The starting design is a 118-residue nanobody that sets its three binding loops, CDR1, CDR2 and CDR3, against a mostly helical face of the bacterial toxin Doc. All structures and changes in binding described here are computed predictions, not observations.

Target sequence: MYYLTEDDIILLNTFLIKKYSPKEQIDVVEPTSLHMTVESPKQYVFGEELYPSIYLKAANLYRNIVMKHIFHNGNKRTAFMALNVFLRKNSLHLKVDSDEAVEFTVRIATERLEEEEIAKWIERHIE

Starting binder sequence: EVQLVESGGGLVQPGRSLTLSCAASGFISDYDFMGWYRQAPGKQRELVAAIILDETDYADSVKGRFTISRDNAKNSIYLQMNSLRPEDTALYYCARTVLGVRRPETVWGQGTQVTVSS

Backbone model:
Amino acid sequence: MYYLTEDDIILLNTFLIKKYSPKEQIDVVEPTSLHMTVESPKQYVFGEELYPSIYLKAANLYRNIVMKHIFHNGNKRTAFMALNVFLRKNSLHLKVDSDEAVEFTVRIATERLEEEEIAKWIERHIE
Amino acid sequence: EVQLVESGGGLVQPGRSLTLSCAASGFISDYDFMGWYRQAPGKQRELVAAIILDETDYADSVKGRFTISRDNAKNSIYLQMNSLRPEDTALYYCARTVLGVRRPETVWGQGTQVTVSS
Repeated sequence: MYYLTEDDIILLNTFLIKKYSPKEQIDVVEPTSLHMTVESPKQYVFGEELYPSIYLKAANLYRNIVMKHIFHNGNKRTAFMALNVFLRKNSLHLKVDSDEAVEFTVRIATERLEEEEIAKWIERHIE
Repeated sequence: EVQLVESGGGLVQPGRSLTLSCAASGFISDYDFMGWYRQAPGKQRELVAAIILDETDYADSVKGRFTISRDNAKNSIYLQMNSLRPEDTALYYCARTVLGVRRPETVWGQGTQVTVSS
């Protein structure tokens, strides 16, 4: 099982800000949230994985970046790219239209979707 | 250790085109952060183009003129450089940053010289 690091997520955010929002500030505004976001998919409770499937791990990572305001800007784009990198490092390929991906990413925040629903969405879009 | 070898540089007149190639000695994946950088004499090395997954980005000075692409089957990335200007004269480097390691390290090629002279 391959996981992303804090530095990976920062690199992705920096790249996306330069591309899509180049006048916006590049910084980590919530460093504790960033740390917890990279550690959360690995967590155990009572000796069992809190997120026992790769889809739940991916959903947890994705949801946390969307919702925790880790960066000054670009959190939603960063979340979706981090999801793709995480899945690809674990030999899974997400295939989804750009517009559907944007809409779903917004729904995570506005509807406060939980990991289980997000994981189902991820799984049905794996090629 | 994956090594990167650039080729395709040369001397060209303004307005002409060149294609740079970067061949990796081993597997590179589409989730690696790949980029082309350049360094003119006495200047800092600057990112020219980058690619990861399906996303690309470019320095403002080359946007619309340069295109980065990847051929996974050949473990290679390319930089198509059109409408070359004297300001594009530099040593061009290919670079790879592997994600998901505790301390990400960037691997650099040796560089290929591009000279655009009037």

Residues are numbered sequentially along each chain, not by an antibody scheme. The binder's Phe33, Ala50, Ile52 and Leu53 cover a hydrophobic patch formed by the target's Leu11, Phe15, Met81 and Val85. Around it, binder Asp30 pairs with target Arg88, and binder Glu55 with target Lys19. In CDR3, Leu99 rests against target Asp8 and Val85, while backbone hydrogen bonds link Leu99 to target Lys89 and Gly100 to target Asp8. Each trial mutates the best design so far, called the baseline.

## Trial 1: Position 104

Per the model, arginine in place of Pro104 probably enhances recognition of the target. The proline, in CDR3, has no lasting contact. Arginine lies against target Asp7 and Leu11, hydrogen-bonds to the Asp7 backbone and forms a salt bridge with Asp8. A long, positive side chain seems to suit this acidic stretch, and Arg104 joins the baseline.

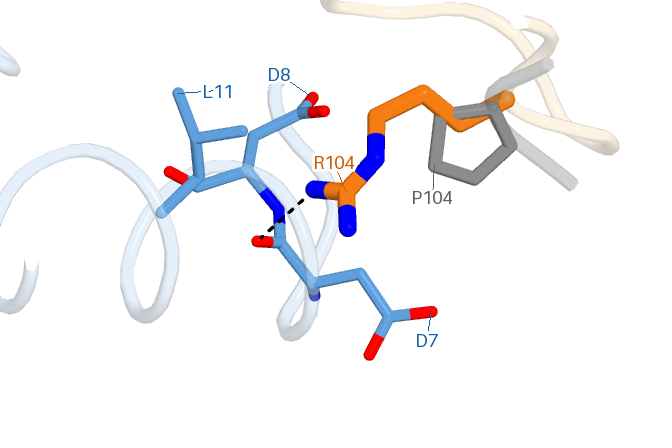
Arginine (new, orange) in place of Pro104 (old, gray), with target Asp7, Asp8 and Leu11 in blue. These views use one predicted model apiece and draw its polar contacts as dashes; the text follows the consensus of the predictions, so the two can differ.

## Trial 2: Positions 33 and 52

Bearing methionine in place of Phe33 and valine in place of Ile52, the binder is predicted to bind less strongly. Position 33 still touches target Leu11 and Phe15, and position 52 still touches Phe15 and Met81. Giving up a ring and a methylene group may loosen the fit, though the two effects cannot be separated. Neither mutation is kept.

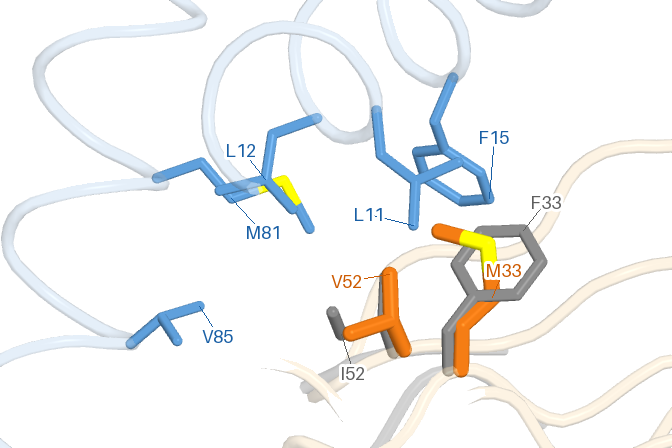
Methionine in place of Phe33 and valine in place of Ile52, with target Leu11, Phe15 and Met81.

## Trial 3: Position 52

With tyrosine in place of Ile52, predicted affinity sinks far below the baseline. Isoleucine fits against target Phe15 and Met81, whereas the tyrosine variant cannot be placed reliably on the target. The large ring may simply lack room, and Ile52 stays.

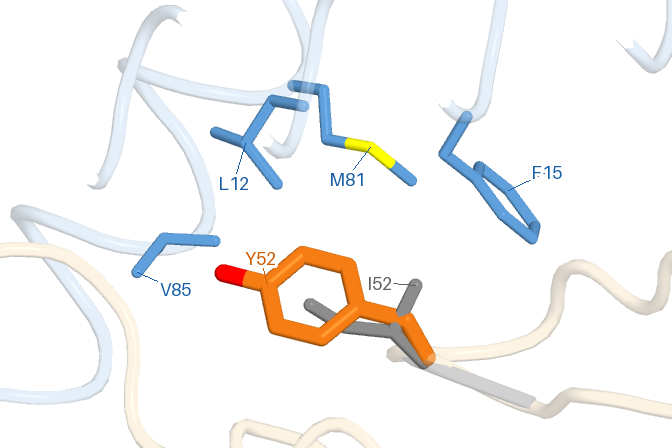
Tyrosine in place of Ile52, overlaid on the earlier design's pose, with target Phe15 and Met81.

## Trial 4: Position 100

The variant with glutamine in place of Gly100 is expected to engage the target less strongly than the baseline does. Glutamine reaches target Lys89, but the backbone hydrogen bond to Asp8 disappears, as does the contact between binder Ala50 and target Phe15. Glycine, which is retained, probably lets the loop approach in a way that a side chain hinders.

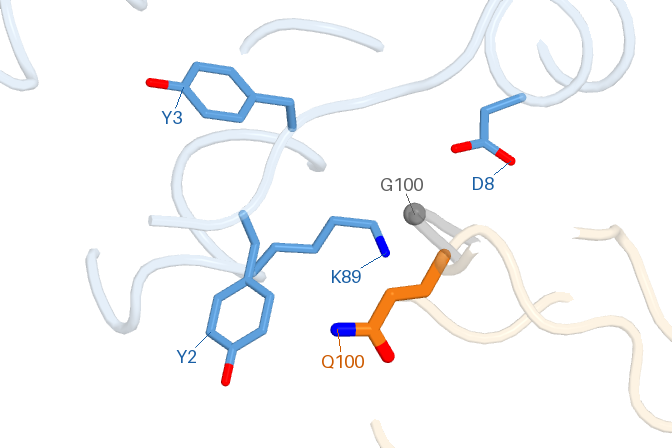
Glutamine in place of Gly100, with target Tyr2, Tyr3, Asp8 and Lys89.

## Trial 5: Position 99

If asparagine goes in place of Leu99, the baseline is predicted to remain by far the better binder. Asparagine touches target Asp7 and hydrogen-bonds to Asp8, but gives up leucine's backbone bond to Lys89. The binder also loses the hydrogen bonds of Gly100 and Arg104 and the packing of Ala50. One new polar contact apparently cannot repay the wider disruption.

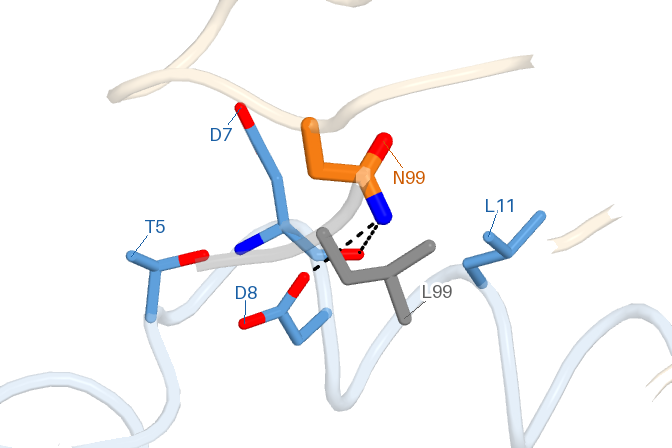
Asparagine in place of Leu99, with the old binder overlaid on the new pose beside target Asp7 and Asp8.

## Trial 6: Positions 98 and 99

Per the model, phenylalanine in place of Val98 together with valine in place of Leu99 greatly impairs recognition. Neither residue at 98 has a stable target contact. Val99 keeps leucine's contacts with target Asp8 and Lys89, although binder Arg104 loses its bond to target Asp7. These small differences do not explain so large a drop. Both mutations are set aside.

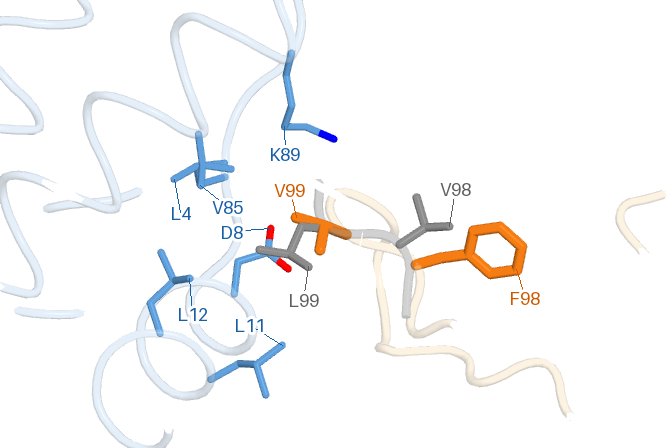
Phenylalanine in place of Val98 and valine in place of Leu99, with target Asp8, Val85 and Lys89.

## Trial 7: Position 99

Bearing tryptophan in place of Leu99, the binder is predicted to bind far less strongly. Leucine sits against target Asp8 and bonds through the backbone to Lys89, but no dependable arrangement emerges for the variant. Its double ring is plausibly too bulky, and the baseline stands.

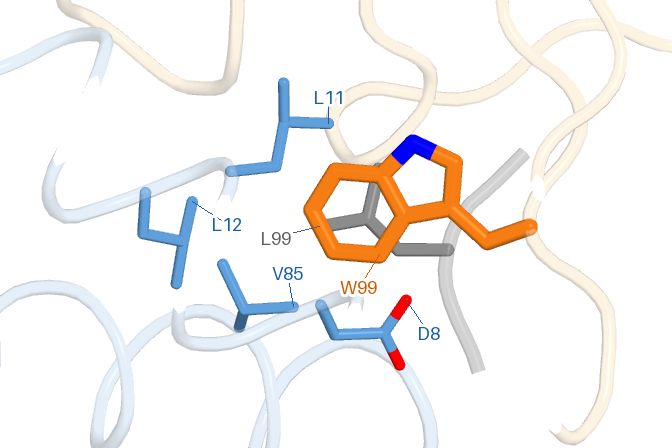
Tryptophan in place of Leu99, with target Asp8, Leu11, Leu12 and Val85.

## Trial 8: Position 57

With alanine in place of Asp57, computed affinity rises above the baseline. Either residue at this CDR2 position lies against target Phe15 and Lys19, and the only contact lost is binder Glu55's packing against target Tyr20. Aspartate forms no salt bridge here, so alanine may spare the cost of stripping water from a charge beside an aromatic ring. Ala57 is carried forward.

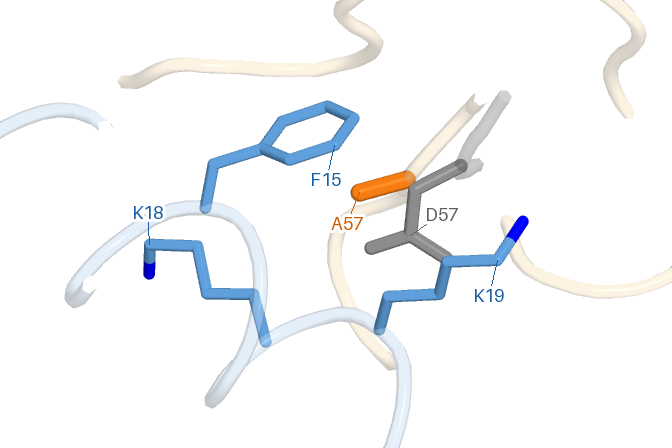
Alanine in place of Asp57, with target Phe15, Lys18 and Lys19.

## Trial 9: Position 104

The variant with aspartate in place of Arg104 is expected to engage the target far less strongly than the baseline does. In this baseline, arginine hydrogen-bonds to the backbone of target Asp7, while aspartate finds no steady partner. Its negative charge may also be repelled by target Asp7 and Asp8. Arg104 stays.

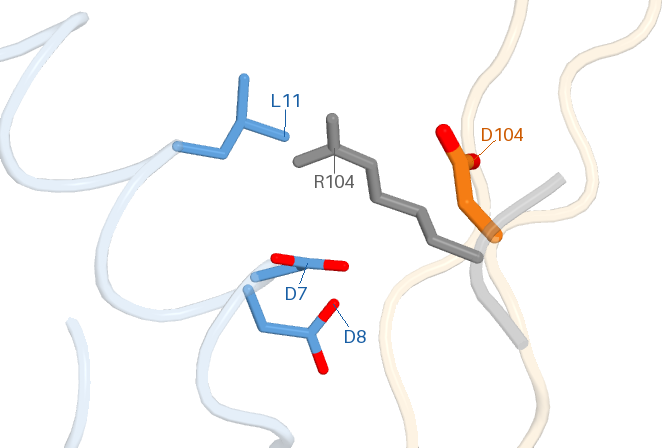
Aspartate in place of Arg104, with target Asp7, Asp8 and Leu11.

## Trial 10: Positions 55 and 57

If aspartate goes in place of both Glu55 and Ala57, the baseline is predicted to remain the better binder. Asp55 keeps the salt bridge to target Lys19 and the hydrogen bond to Tyr20, but no longer lies along the lysine. Asp57 touches the same residues as alanine. Because it reverses trial 8, it probably accounts for at least part of the loss.

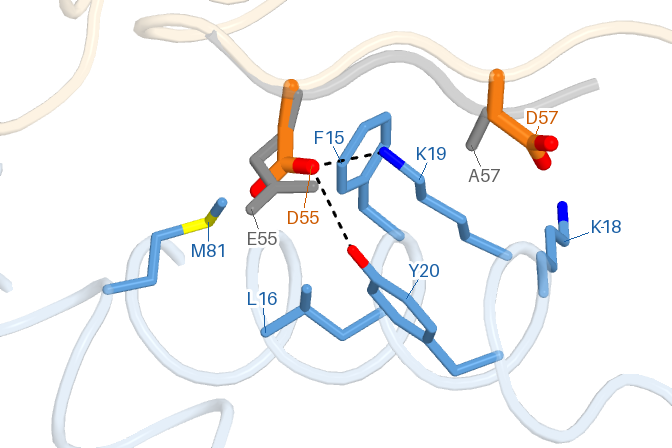
Aspartate in place of Glu55 and Ala57, with target Phe15, Lys19, Tyr20 and Met81.

## Trial 11: Position 30

Per the model, glutamate in place of Asp30 probably impairs recognition. Both acids form the CDR1 salt bridge to target Arg88, and binder Arg104 even gains contact with target Asp7, so the contacts leave the decline unexplained. The shorter aspartate, which is retained, may give up less freedom of motion on pairing.

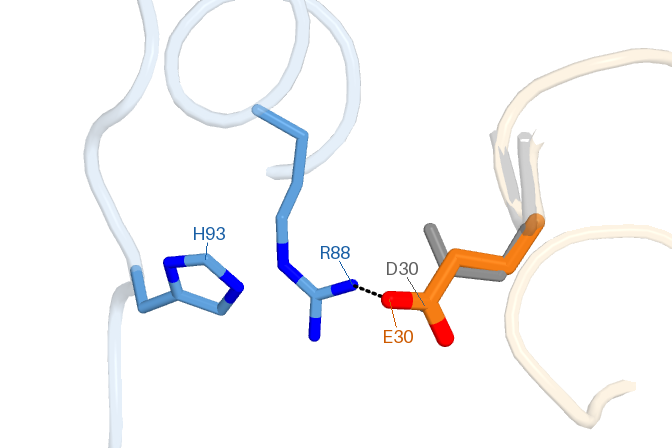
Glutamate in place of Asp30, with target Arg88 and His93.

## Trial 12: Positions 55 and 97

Bearing aspartate in place of Glu55 and glutamine in place of Thr97, the binder is predicted to bind with about unchanged strength. Asp55 holds the salt bridge to target Lys19 but loses the bond to Tyr20, and either residue at 97 only grazes Leu11. Elsewhere, binder Leu47 and Arg104 gain packing, Phe33 and Ile52 lose some, and Leu99 trades target Val85 for Leu11. These shifts may cancel, and neither mutation is kept.

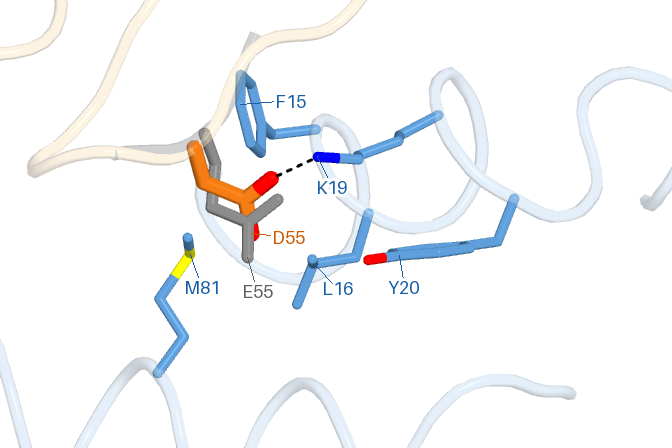
Aspartate in place of Glu55, with target Phe15, Lys19, Tyr20 and Met81.

## Trial 13: Position 99

With arginine in place of Leu99, modelled affinity falls far below the baseline. Arginine exchanges leucine's packing against target Asp8 and Val85 for a salt bridge to Asp8, but brings its charge close to the positive Lys89. The backbone hydrogen bonds of binder positions 99 and 100 both vanish. The costs apparently outweigh the new ion pair, and leucine remains.

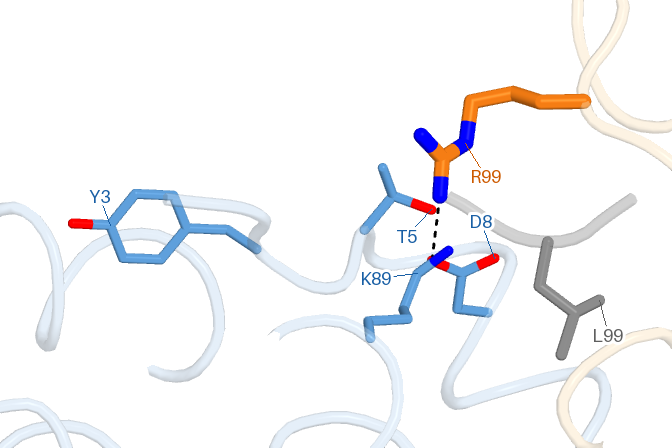
Arginine in place of Leu99, with the old binder overlaid on the new pose beside target Asp8 and Lys89.

## Trial 14: Positions 31 and 102

The variant with histidine in place of Tyr31 and serine in place of Arg102 is expected to engage the target more strongly than the baseline does. Histidine, in CDR1, lies against target Arg88 and Lys89 as tyrosine does, and serine drops a faint contact with Thr5. Binder Leu99 now also reaches target Leu12, which may reflect a better-seated CDR3. Neither mutation can be credited alone, and both are carried forward.

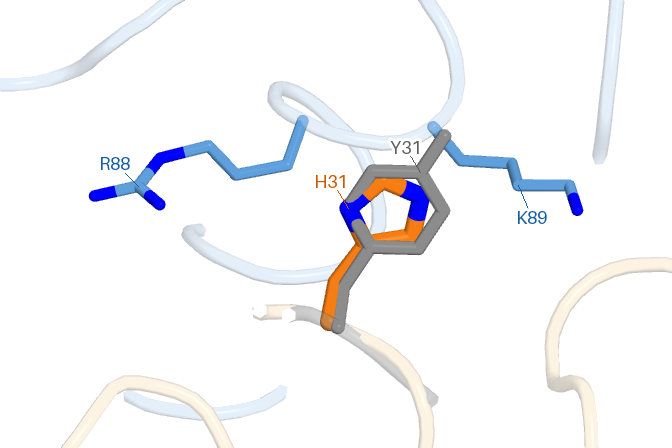
Histidine in place of Tyr31, with target Arg88 and Lys89.

## Trial 15: Position 99

If tyrosine goes in place of Leu99, the baseline is predicted to remain much the better binder. Tyrosine touches target Asp8 and Leu11 but leaves Leu12 and Val85, and binder positions 99 and 100 lose their backbone hydrogen bonds. The ring seems to displace the loop, a cost that a salt bridge from binder Arg104 to target Asp8 does not offset.

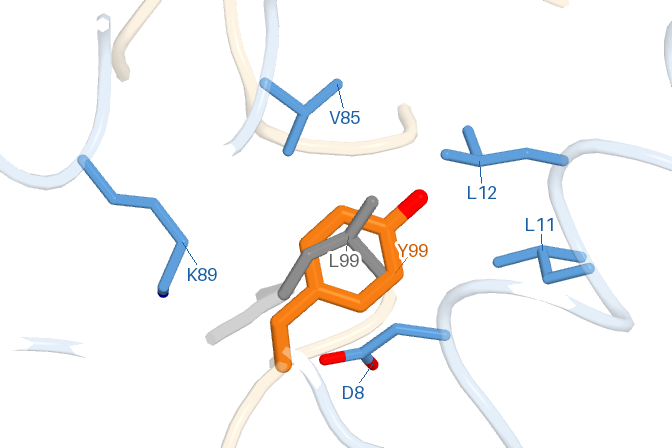
Tyrosine in place of Leu99, with target Asp8, Leu11, Leu12, Val85 and Lys89.

## Trial 16: Position 101

Per the model, leucine in place of Val101 probably leaves recognition intact. Valine only brushes target Tyr3, Thr5, Asp8 and Lys89, and leucine only Thr5. Although binder Leu99 loses touch with target Leu12, this peripheral position appears to accept either side chain. The baseline keeps valine.

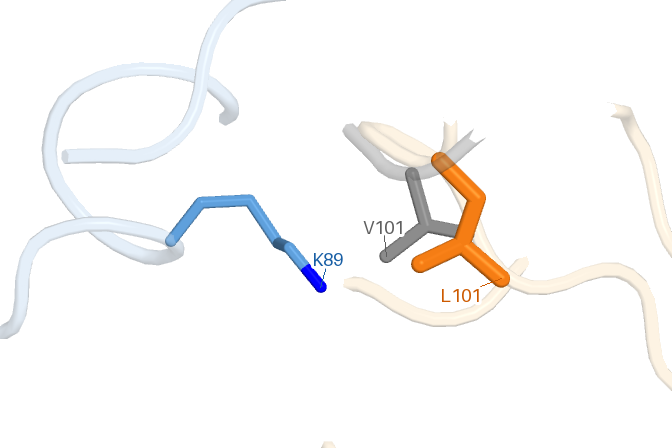
Leucine in place of Val101, with target Lys89.

## Trial 17: Position 56

Bearing isoleucine in place of Thr56, the binder is predicted to bind about as strongly as before. Both residues make a backbone hydrogen bond with target Lys19, an interaction likely to depend little on the binder's side chain. Threonine stays.

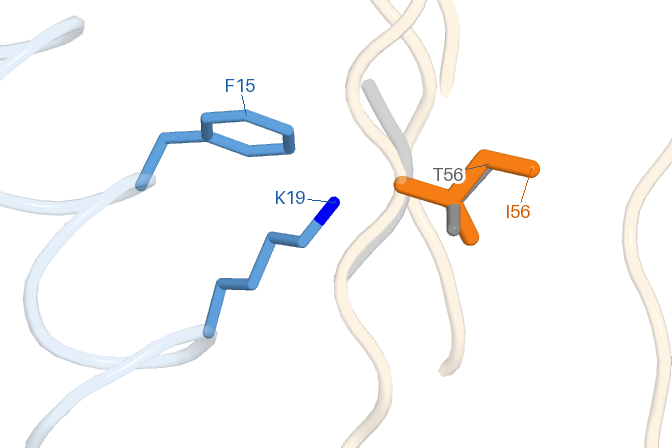
Isoleucine in place of Thr56, with target Phe15 and Lys19.

## Trial 18: Positions 33 and 99

With valine in place of Phe33 and methionine in place of Leu99, predicted affinity sinks far below the baseline. Val33 still touches target Leu11 but no longer Phe15. Met99 reproduces leucine's contacts, and binder Arg104 gains a salt bridge to target Asp8. Lost aromatic packing is a plausible cause, but methionine's flexibility may contribute too. Neither mutation is kept.

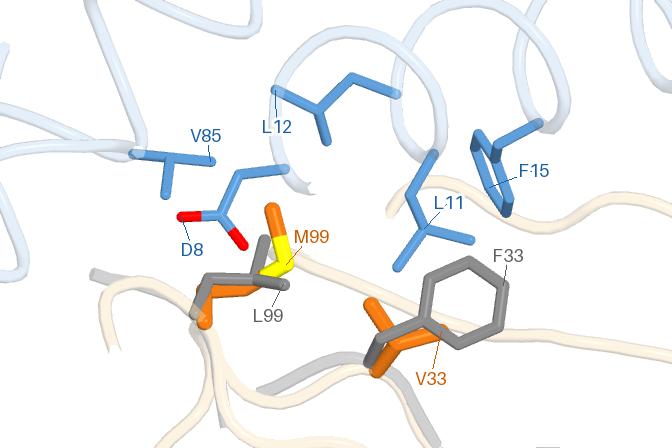
Valine in place of Phe33 and methionine in place of Leu99, with target Asp8, Leu11, Phe15 and Val85.

## The resulting design

The best design is that of trial 14, which carries His31, Ala57, Ser102 and Arg104. It is predicted to bind far better than the start, with a confidently modelled interface.

Final binder sequence: EVQLVESGGGLVQPGRSLTLSCAASGFISDHDFMGWYRQAPGKQRELVAAIILDETAYADSVKGRFTISRDNAKNSIYLQMNSLRPEDTALYYCARTVLGVSRRETVWGQGTQVTVSS

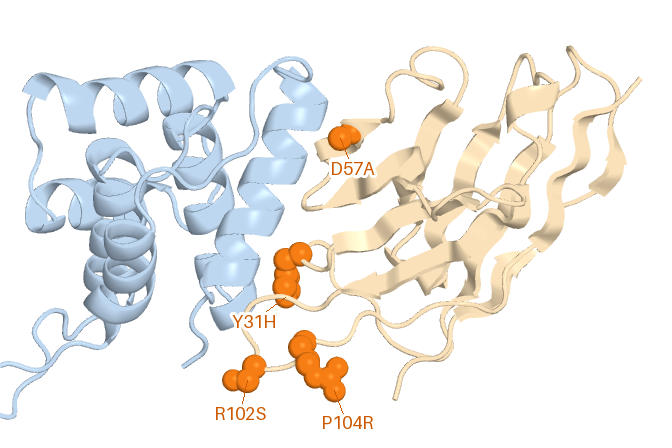
The whole final complex, with the target pale blue, the binder pale orange and side chains that differ from the start as orange spheres.

The predictions favor a binder that covers the target's hydrophobic patch with closely fitted side chains: aromatic Phe33, branched Ile52 and small, uncharged Ala57, all around target Phe15. In CDR3 they favor Leu99 against target Leu12 and Val85, followed by Gly100, with backbone hydrogen bonds to target Lys89 and Asp8.

At the rim they favor complementary charges: aspartate at 30 for target Arg88, an acid at 55 for target Lys19, and arginine at 104 near target Asp7 and Asp8, although that arginine's contacts vary and are not steady in the final complex. His31 and Ser102 are favored as a pair, while positions 56 and 101 tolerate the replacements tried. The predictions count against a bulky ring at 52, an acid at 57 or 104, and a polar, charged or aromatic residue at 99, even when it offers a new hydrogen bond or salt bridge.